The target is the bleomycin resistance protein from Pseudomonadota: MEFNALYPEFLVRDLAQSLRFYSDTLGFKVEYVRPEEQFAFLSLQGAQLMLLQDNANTHSKTGDLDYPRGRGVNFSIRVPLLAPIEAALAGMGHPLRIPVRESWHRDGNRFHGEKQLWVMDPDGYLLRFVQSLGISGV

The starting binder is a nanobody (VHH), numbered sequentially along its chain: EVQLVESGGRLVRTGGSLRLSCAASGSTSNLLYMGWFRQAPGKEREVVAVIIVDSGSTWHADFVKGRFTISRDNAKNTVYLQMNSLKPEDTAVYYCAALDKVTDILYWGQGTQVTVSS

Modelled complex:
């Protein structure tokens, strides 16, 4: 496995809960785990992220981690299809941050279309899954 | 490593019904979802319906809601697409697909032709 130049680490309250959400619901692959560190490395469609269960001694904590965590950042992840993620979240009653929406934006002489699904993970980290709808206006 | 075989595509009249089947075989223990896609002549392939293997949760595209229903046989790795109130615009090659969540590989069947005539 080749590491990306950037792979964020999410400090989570309950690694088992987060792994069920990321792997079983969202379809992330668990690349490896370090159970003794309560750590997991995940990937989806070339995106990579880490989950670490934090405690009082966690050095990467930058302040109090009140819900929702990750305030001021969000993470866009390109996927080929939103439909499987929509189905999985609906099946467990997990709400979206906003309804799935389609948008088209200009890029020179063309318009790029996309659908986005916004969801908060169990700790409140905001994920934005992006499905391309192709190009129009040429 | 996963093989998908569709069946059931044929010529039907407008307003008619048809049931497609897709049997999955091989290394199927890590499938996250299965689904139906379609591709009409000159158009891009588009998702029709999806089912999550473990939970049975489903999703249907807006253009088929109320008319098409995806389902799965829990005892077999077989998914179905029940197609009711068929329209000429439903004419397409219908493809079965399945995602292996461990390898991140999306497998495709060879497709089955559905033709809806007036």
């Amino acid at each position: 496995m080749e590491f990306n130049a950037l792979y964020p680490e999410f400090l989570v309250r309950d690694l088992a809960q987060s792994l069920r959400f990321y792997s079983d619901t969202l379809g992330f692959k668990v690349e490896y785990v370090r159970p003794e560190e309560q750590f997991a490395f995940l990937s989806l469609q070339g995106a990579q992220l880490m989950l670490l269960q934090d405690n009082a001694n966690t050095h990467s904590k930058t302040g109090d981690l009140d819900y929702p965590r990750g305030r001021g950042v969000n993470f866009s992840i390109r996927v080929p299809l939103l439909a499987p993620i929509e189905a999985a979240l609906a099946g467990m009653g997990h709400p979206l941050r906003i309804p799935v929406r389609e948008s088209w934006h200009r890029d020179g002489n063309r318009f790029h279309g996309e659908k986005q699904l916004w969801v908060m993970d169990p700790d409140g980290y905001l994920l934005r899954f992006v499905q391309s709808l192709g190009i129009s206006g040429v | 490593e996963v093989q998908l075989v569709e069946s059931g595509g044929r010529l039907v009249r407008t307003g008619g019904s048809l049931r497609l089947s897709c049997a999955a075989s091989g290394s199927t223990s890590n499938l996250l979802y299965m689904g139906w896609f379609r591709q009409a002549p000159g158009k891009e392939r588009e998702v029709v319906a999806v089912i999550i293997v473990d939970s049975g949760s489903t999703w249907h595209a807006d253009f088929v809601k109320g008319r098409f229903t995806i389902s799965r046989d829990n005892a077999k790795n077989t998914v179905y697409l029940q197609m009711n109130s068929l329209k000429p615009e439903d004419t397409a090659v219908y493809y079965c697909a399945a995602l292996d969540k461990v390898t991140d590989i999306l497998y495709w069947g060879q497709g089955t032709q559905v033709t809806v005539s007036s």

All structures and binding effects here are computed predictions, and none has been measured.

The first variant combines the binder swaps Y33->F in CDR1 and V102->E in CDR3, and it ranks worse than the start. Originally Y33 rests against target P84, while V102 makes a backbone hydrogen bond to target K29. One swap removes a hydroxyl and the other adds a negative charge, but the variant cannot be placed reliably on the target, and neither swap can be singled out.

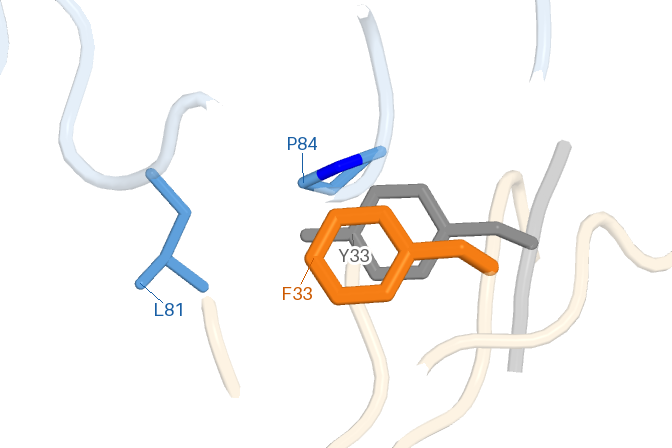
Y33->F beside target L81 and P84, with the old side chain in gray, the new one in orange and target residues in blue. Throughout, dashed lines are the polar contacts of just the one model drawn; some don't hold up in repeat predictions, and the text doesn't count them.

With D104->L in CDR3, predicted binding is reduced. The aspartate hydrogen bonds to target Q45, including its backbone, which a leucine side chain cannot do. That loss is a plausible cause, although the modelled complex is too uncertain to show where the leucine sits.

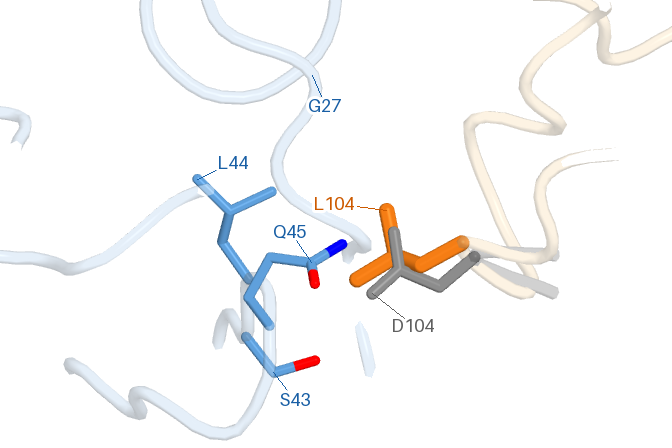
D104->L, overlaid on the earlier design's pose, with target G27, S43, L44 and Q45.

S57->T in CDR2 ranks worse than the start. The serine only grazes target A87 and G91, and threonine adds a methyl group there. No dependable binding arrangement emerges, so the contacts leave the drop unexplained.

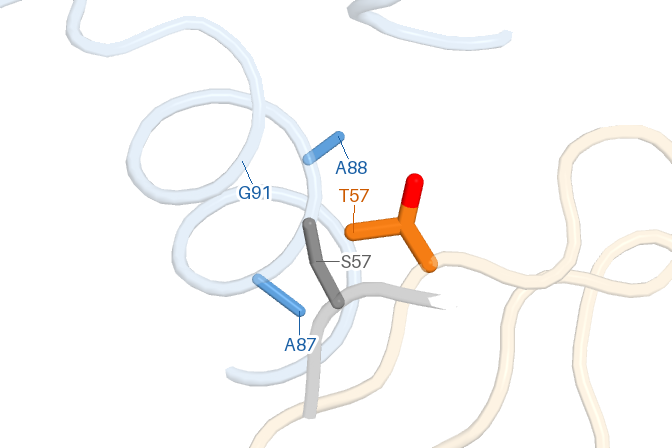
S57->T near target A87, A88 and G91.

The CDR1 swap L32->W is predicted to bind far more tightly, and this variant becomes the working design. Leucine merely brushes target D24 and G27. Tryptophan lies against target T25, L26, G27 and P84 and hydrogen bonds to the T25 backbone. Its broad ring probably fills space that leucine leaves open, bridging two stretches of the target that are distant in sequence.

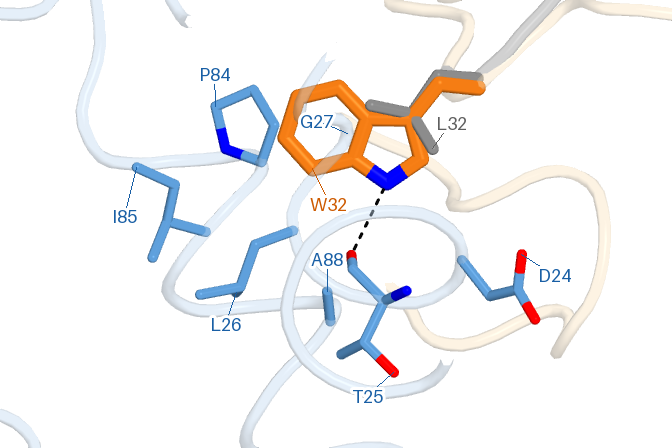
L32->W among target D24, T25, L26, G27, P84, I85 and A88.

K101->Y in CDR3 ranks far worse than the working design. The lysine forms a salt bridge with target D24, whereas tyrosine makes only glancing contact with target G27 and K29. Binder D104 also loses a hydrogen bond to target Q45. A flexible, positive side chain seems to suit this polar spot much better than a rigid ring.

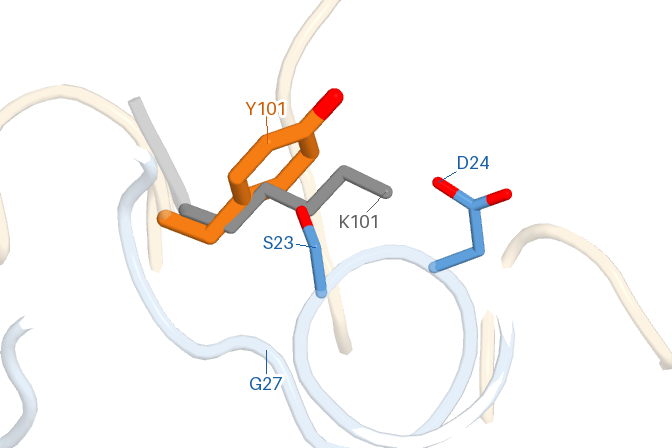
K101->Y with target S23, D24 and G27.

Predicted binding improves with L99->Y in CDR3, and the swap is kept. Leucine has no consistent contact with the target, but the longer tyrosine reaches target Q45 with a hydrogen bond, a likely source of the gain. Meanwhile binder K101 trades its salt bridge with target D24 for a hydrogen bond to the backbone of target S23 and contact with G27. That particular salt bridge therefore appears dispensable.

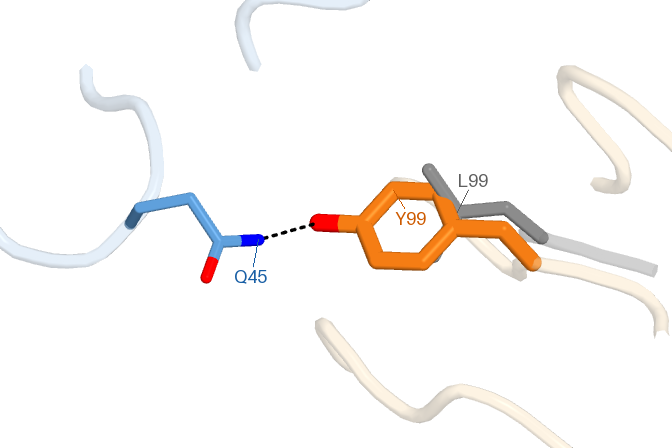
L99->Y beside target Q45.

S57->A in CDR2 leaves predicted binding essentially unchanged and is not carried forward. Alanine skims target A87 and G91 just as serine does, which suggests that the hydroxyl contributes little at this edge of the interface.

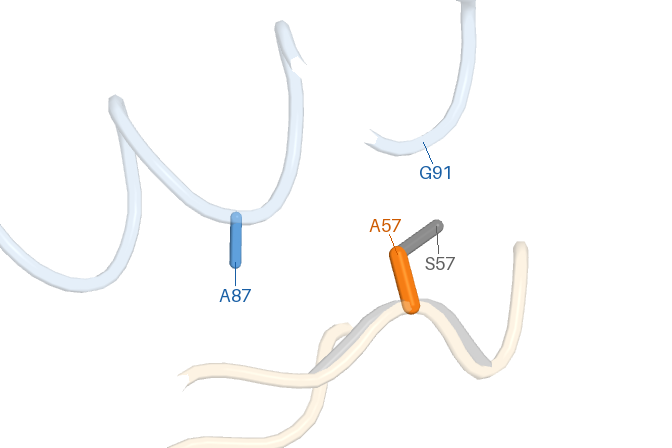
S57->A near target A87 and G91.

The W32->N variant is predicted to bind far more weakly. Asparagine keeps neither the tryptophan's hydrogen bond to the target T25 backbone nor its packing against T25, L26, G27 and P84, and binder Y99 loses its bond to target Q45. Although asparagine can donate hydrogen bonds, it is presumably too short to reach the target from here.

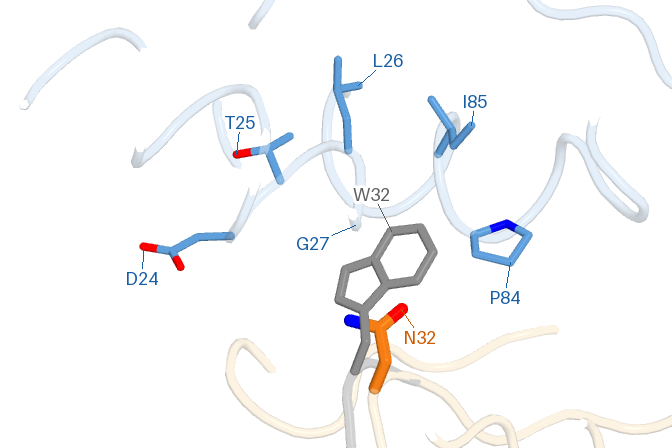
W32->N with target D24, T25, L26, G27, P84 and I85.

Pairing Y33->F in CDR1 with W59->Y in CDR2 greatly reduces predicted binding. F33 still rests on target P84. Y59 stays against target A83 and E86 but lacks the tryptophan's contact with A87 and its hydrogen bond to E86. Other interactions go too: binder W32 with target T25, binder V47 with target L81, and binder D104 with target Q45. The smaller ring at 59 may loosen the fit on the target helix, but neither swap is tested alone.

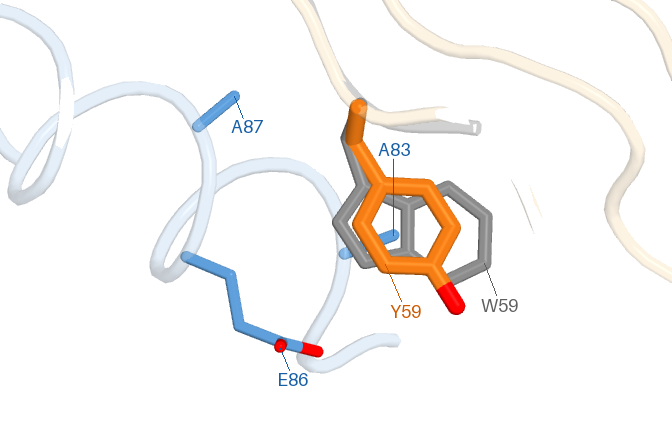
W59->Y against target A83, E86 and A87.

Together, W32->L and S57->T rank far worse. Leucine gives up the tryptophan's packing and hydrogen bond, leaving only faint contact with target D24 and G27. Threonine sits more closely than serine, against target A87, A90 and G91, without making up the difference. The earlier single swap at 32 points to the missing tryptophan as the main cost, though S57->T also ranks worse by itself.

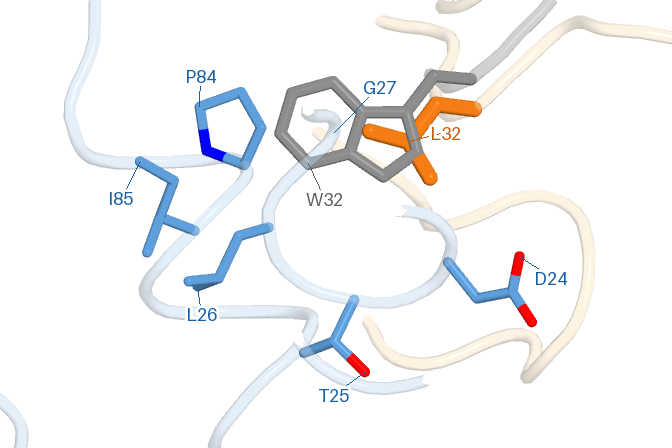
W32->L with target D24, T25, L26, G27, P84 and I85.

D54->R in CDR2 ranks about the same, so the working design stays as it is. Aspartate makes no lasting contact, while arginine lies against target D24 and forms a salt bridge with it. Binder W32 also picks up target I85. The charge pairing may only just repay the cost of shedding water and holding a long side chain still.

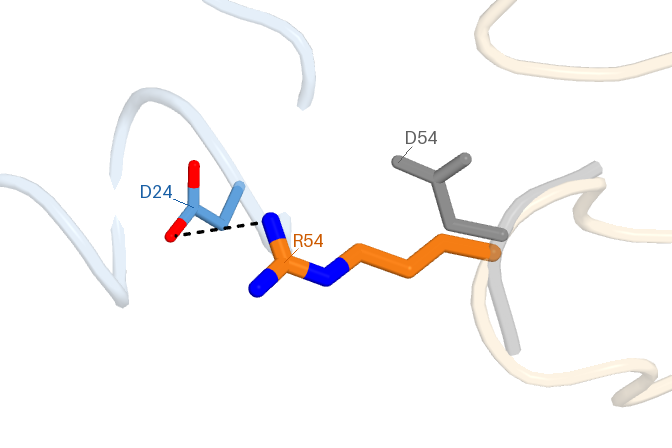
D54->R beside target D24.

With W32->Y, predicted binding is about unchanged, and tryptophan is retained. Tyrosine preserves the hydrogen bond to the target T25 backbone and the packing along T25, L26 and G27, though it misses P84. Binder K101 adds a hydrogen bond to target S23. Set beside leucine and asparagine, this suggests that position 32 needs a large aromatic ring bearing a hydrogen bond donor.

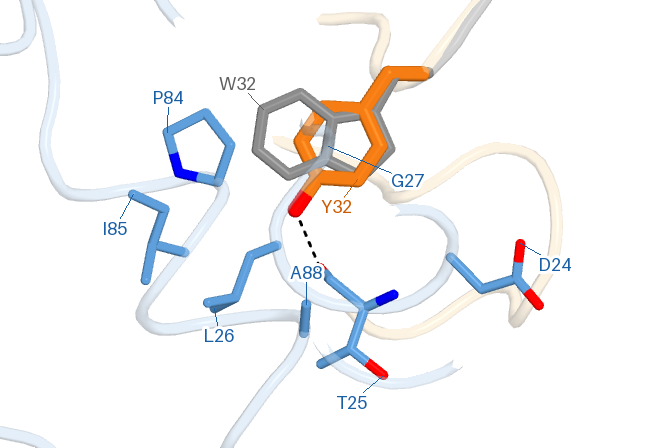
W32->Y among target D24, T25, L26, G27, P84, I85 and A88.

The CDR2 swap I52->L ranks level with the working design and is not adopted. Both isomers cover target P84, A87 and A88. Elsewhere, binder Y33 and V50 gain contact with target L81 and A83 respectively, while binder W32 loses its packing against target T25. This nonpolar face of the helix appears to accept either branching pattern.

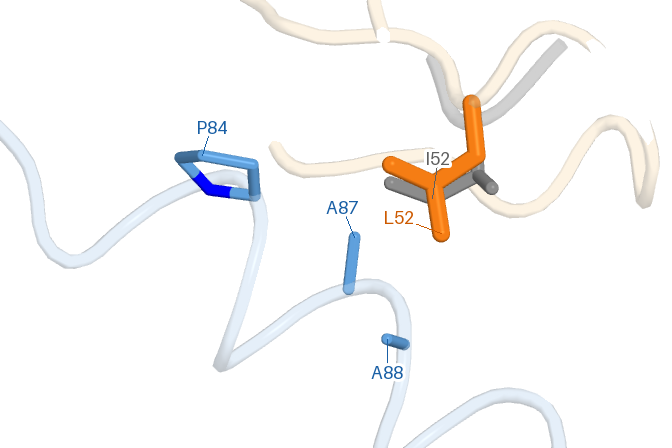
I52->L against target P84, A87 and A88.

A variant carrying both D54->R and D104->E is predicted to bind more tightly and becomes the working design. R54 again meets target D24 in a salt bridge. Where D104 hydrogen bonds to target Q45, the longer E104 bonds to the Q45 backbone and lies along target K29, despite approaching the like charge of target E31. Binder W32 gains contact with target I85, and binder K101 a hydrogen bond to target S23. Since D54->R alone changes little, the gain probably comes from the glutamate, either by itself or in concert with the arginine.

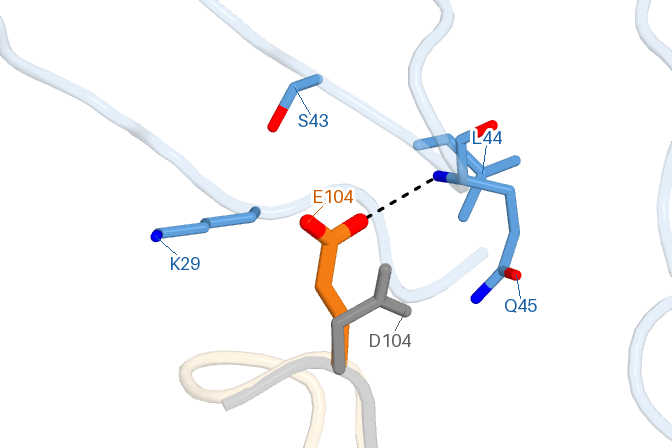
D104->E with target K29, S43, L44 and Q45.

V102->I in CDR3 makes no clear difference to predicted binding, and valine stays. Both residues form the same backbone hydrogen bond to K29, on a target strand. An extra side-chain carbon would be expected to add little to a main-chain interaction.

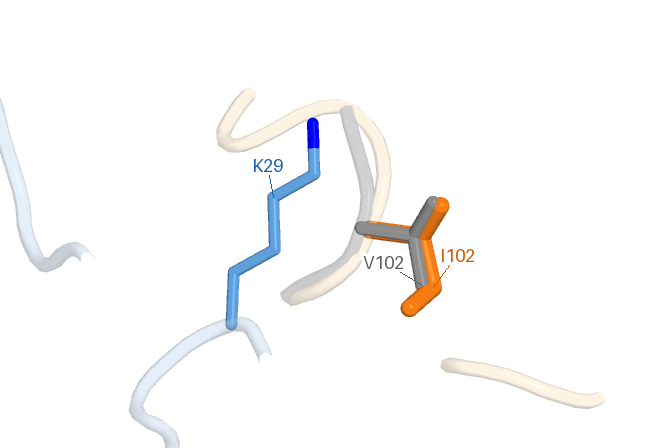
V102->I beside target K29.

Predicted binding is reduced when S57->I and W59->K are made together in CDR2. Isoleucine settles onto target A87 and G91, which serine hardly reaches. Lysine keeps the tryptophan's contacts with target A83 and E86, adding A87 and a salt bridge to E86. Binder Y33, V50 and E104 also gain contacts, but binder W32 loses its hydrogen bond to the target T25 backbone, and binder R54 its packing against target D24. These losses, or that of the ring at 59, may outweigh the gains; the two swaps' effects cannot be separated.

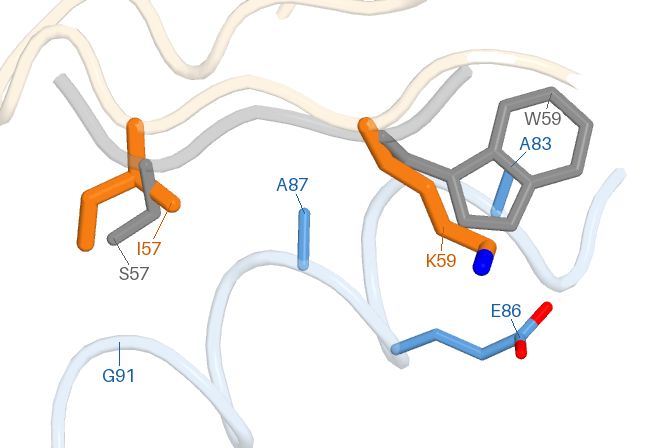
W59->K and S57->I with target A83, E86, A87 and G91.

R54->F ranks about the same as the working design, which keeps its arginine. Phenylalanine cannot form the salt bridge with target D24, but it lies against both D24 and T25. Packing seems able to stand in for charge pairing here.

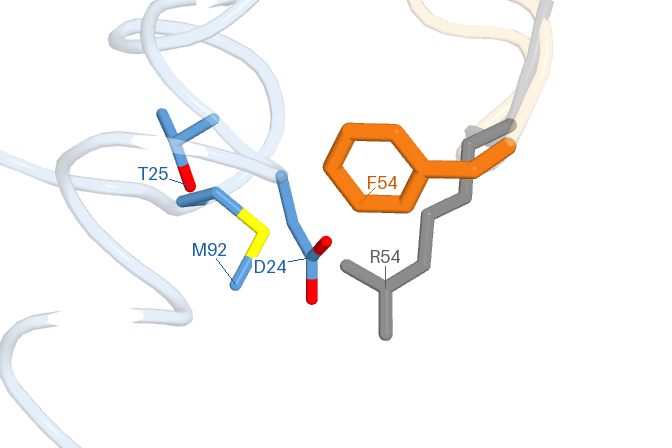
R54->F near target D24, T25 and M92.

The best design overall carries L32->W, D54->R, L99->Y and D104->E. It ranks far better than the start, and its interface is predicted with confidence.

Its sequence is: EVQLVESGGRLVRTGGSLRLSCAASGSTSNLWYMGWFRQAPGKEREVVAVIIVRSGSTWHADFVKGRFTISRDNAKNTVYLQMNSLKPEDTAVYYCAAYDKVTEILYWGQGTQVTVSS

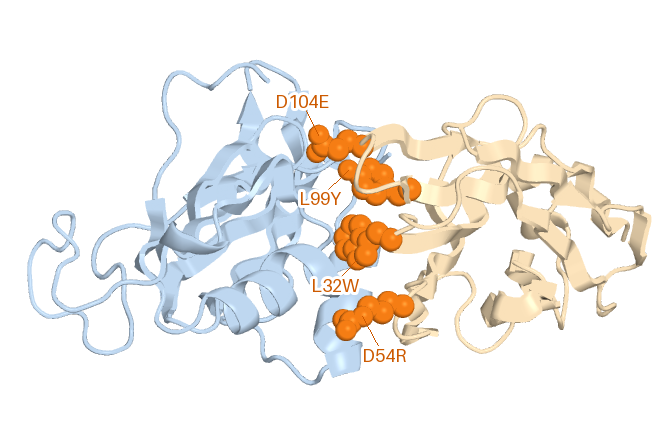
The whole final complex, with the target in pale blue, the binder in pale orange and the side chains that differ from the start as orange spheres.

Against this target, the predictions most clearly favor a large aromatic hydrogen bond donor, tryptophan or tyrosine, at binder position 32, covering target T25 to G27. In CDR3 they favor tyrosine at 99 to reach target Q45, lysine at 101 beside target S23, and an acidic residue at 104 to bond with Q45. Glutamate at 104 together with arginine at 54 ranks better than the original aspartates.

The target's nonpolar patch from L81 to A88 is covered by binder Y33, F37, V47, V50, I52 and W59, although only position 52 is varied alone, and it accepts leucine. Alanine at 57, isoleucine at 102 and phenylalanine in place of arginine at 54 are also tolerated without gain.

The predictions disfavor leucine or asparagine at 32, tyrosine at 101, leucine at 104 and threonine at 57. Paired swaps that replace Y33 or W59 also rank worse, so keeping both is the cautious choice. An added salt bridge or extra contact does not by itself ensure better predicted binding, especially if the hydrogen bond from position 32 to the target backbone is lost.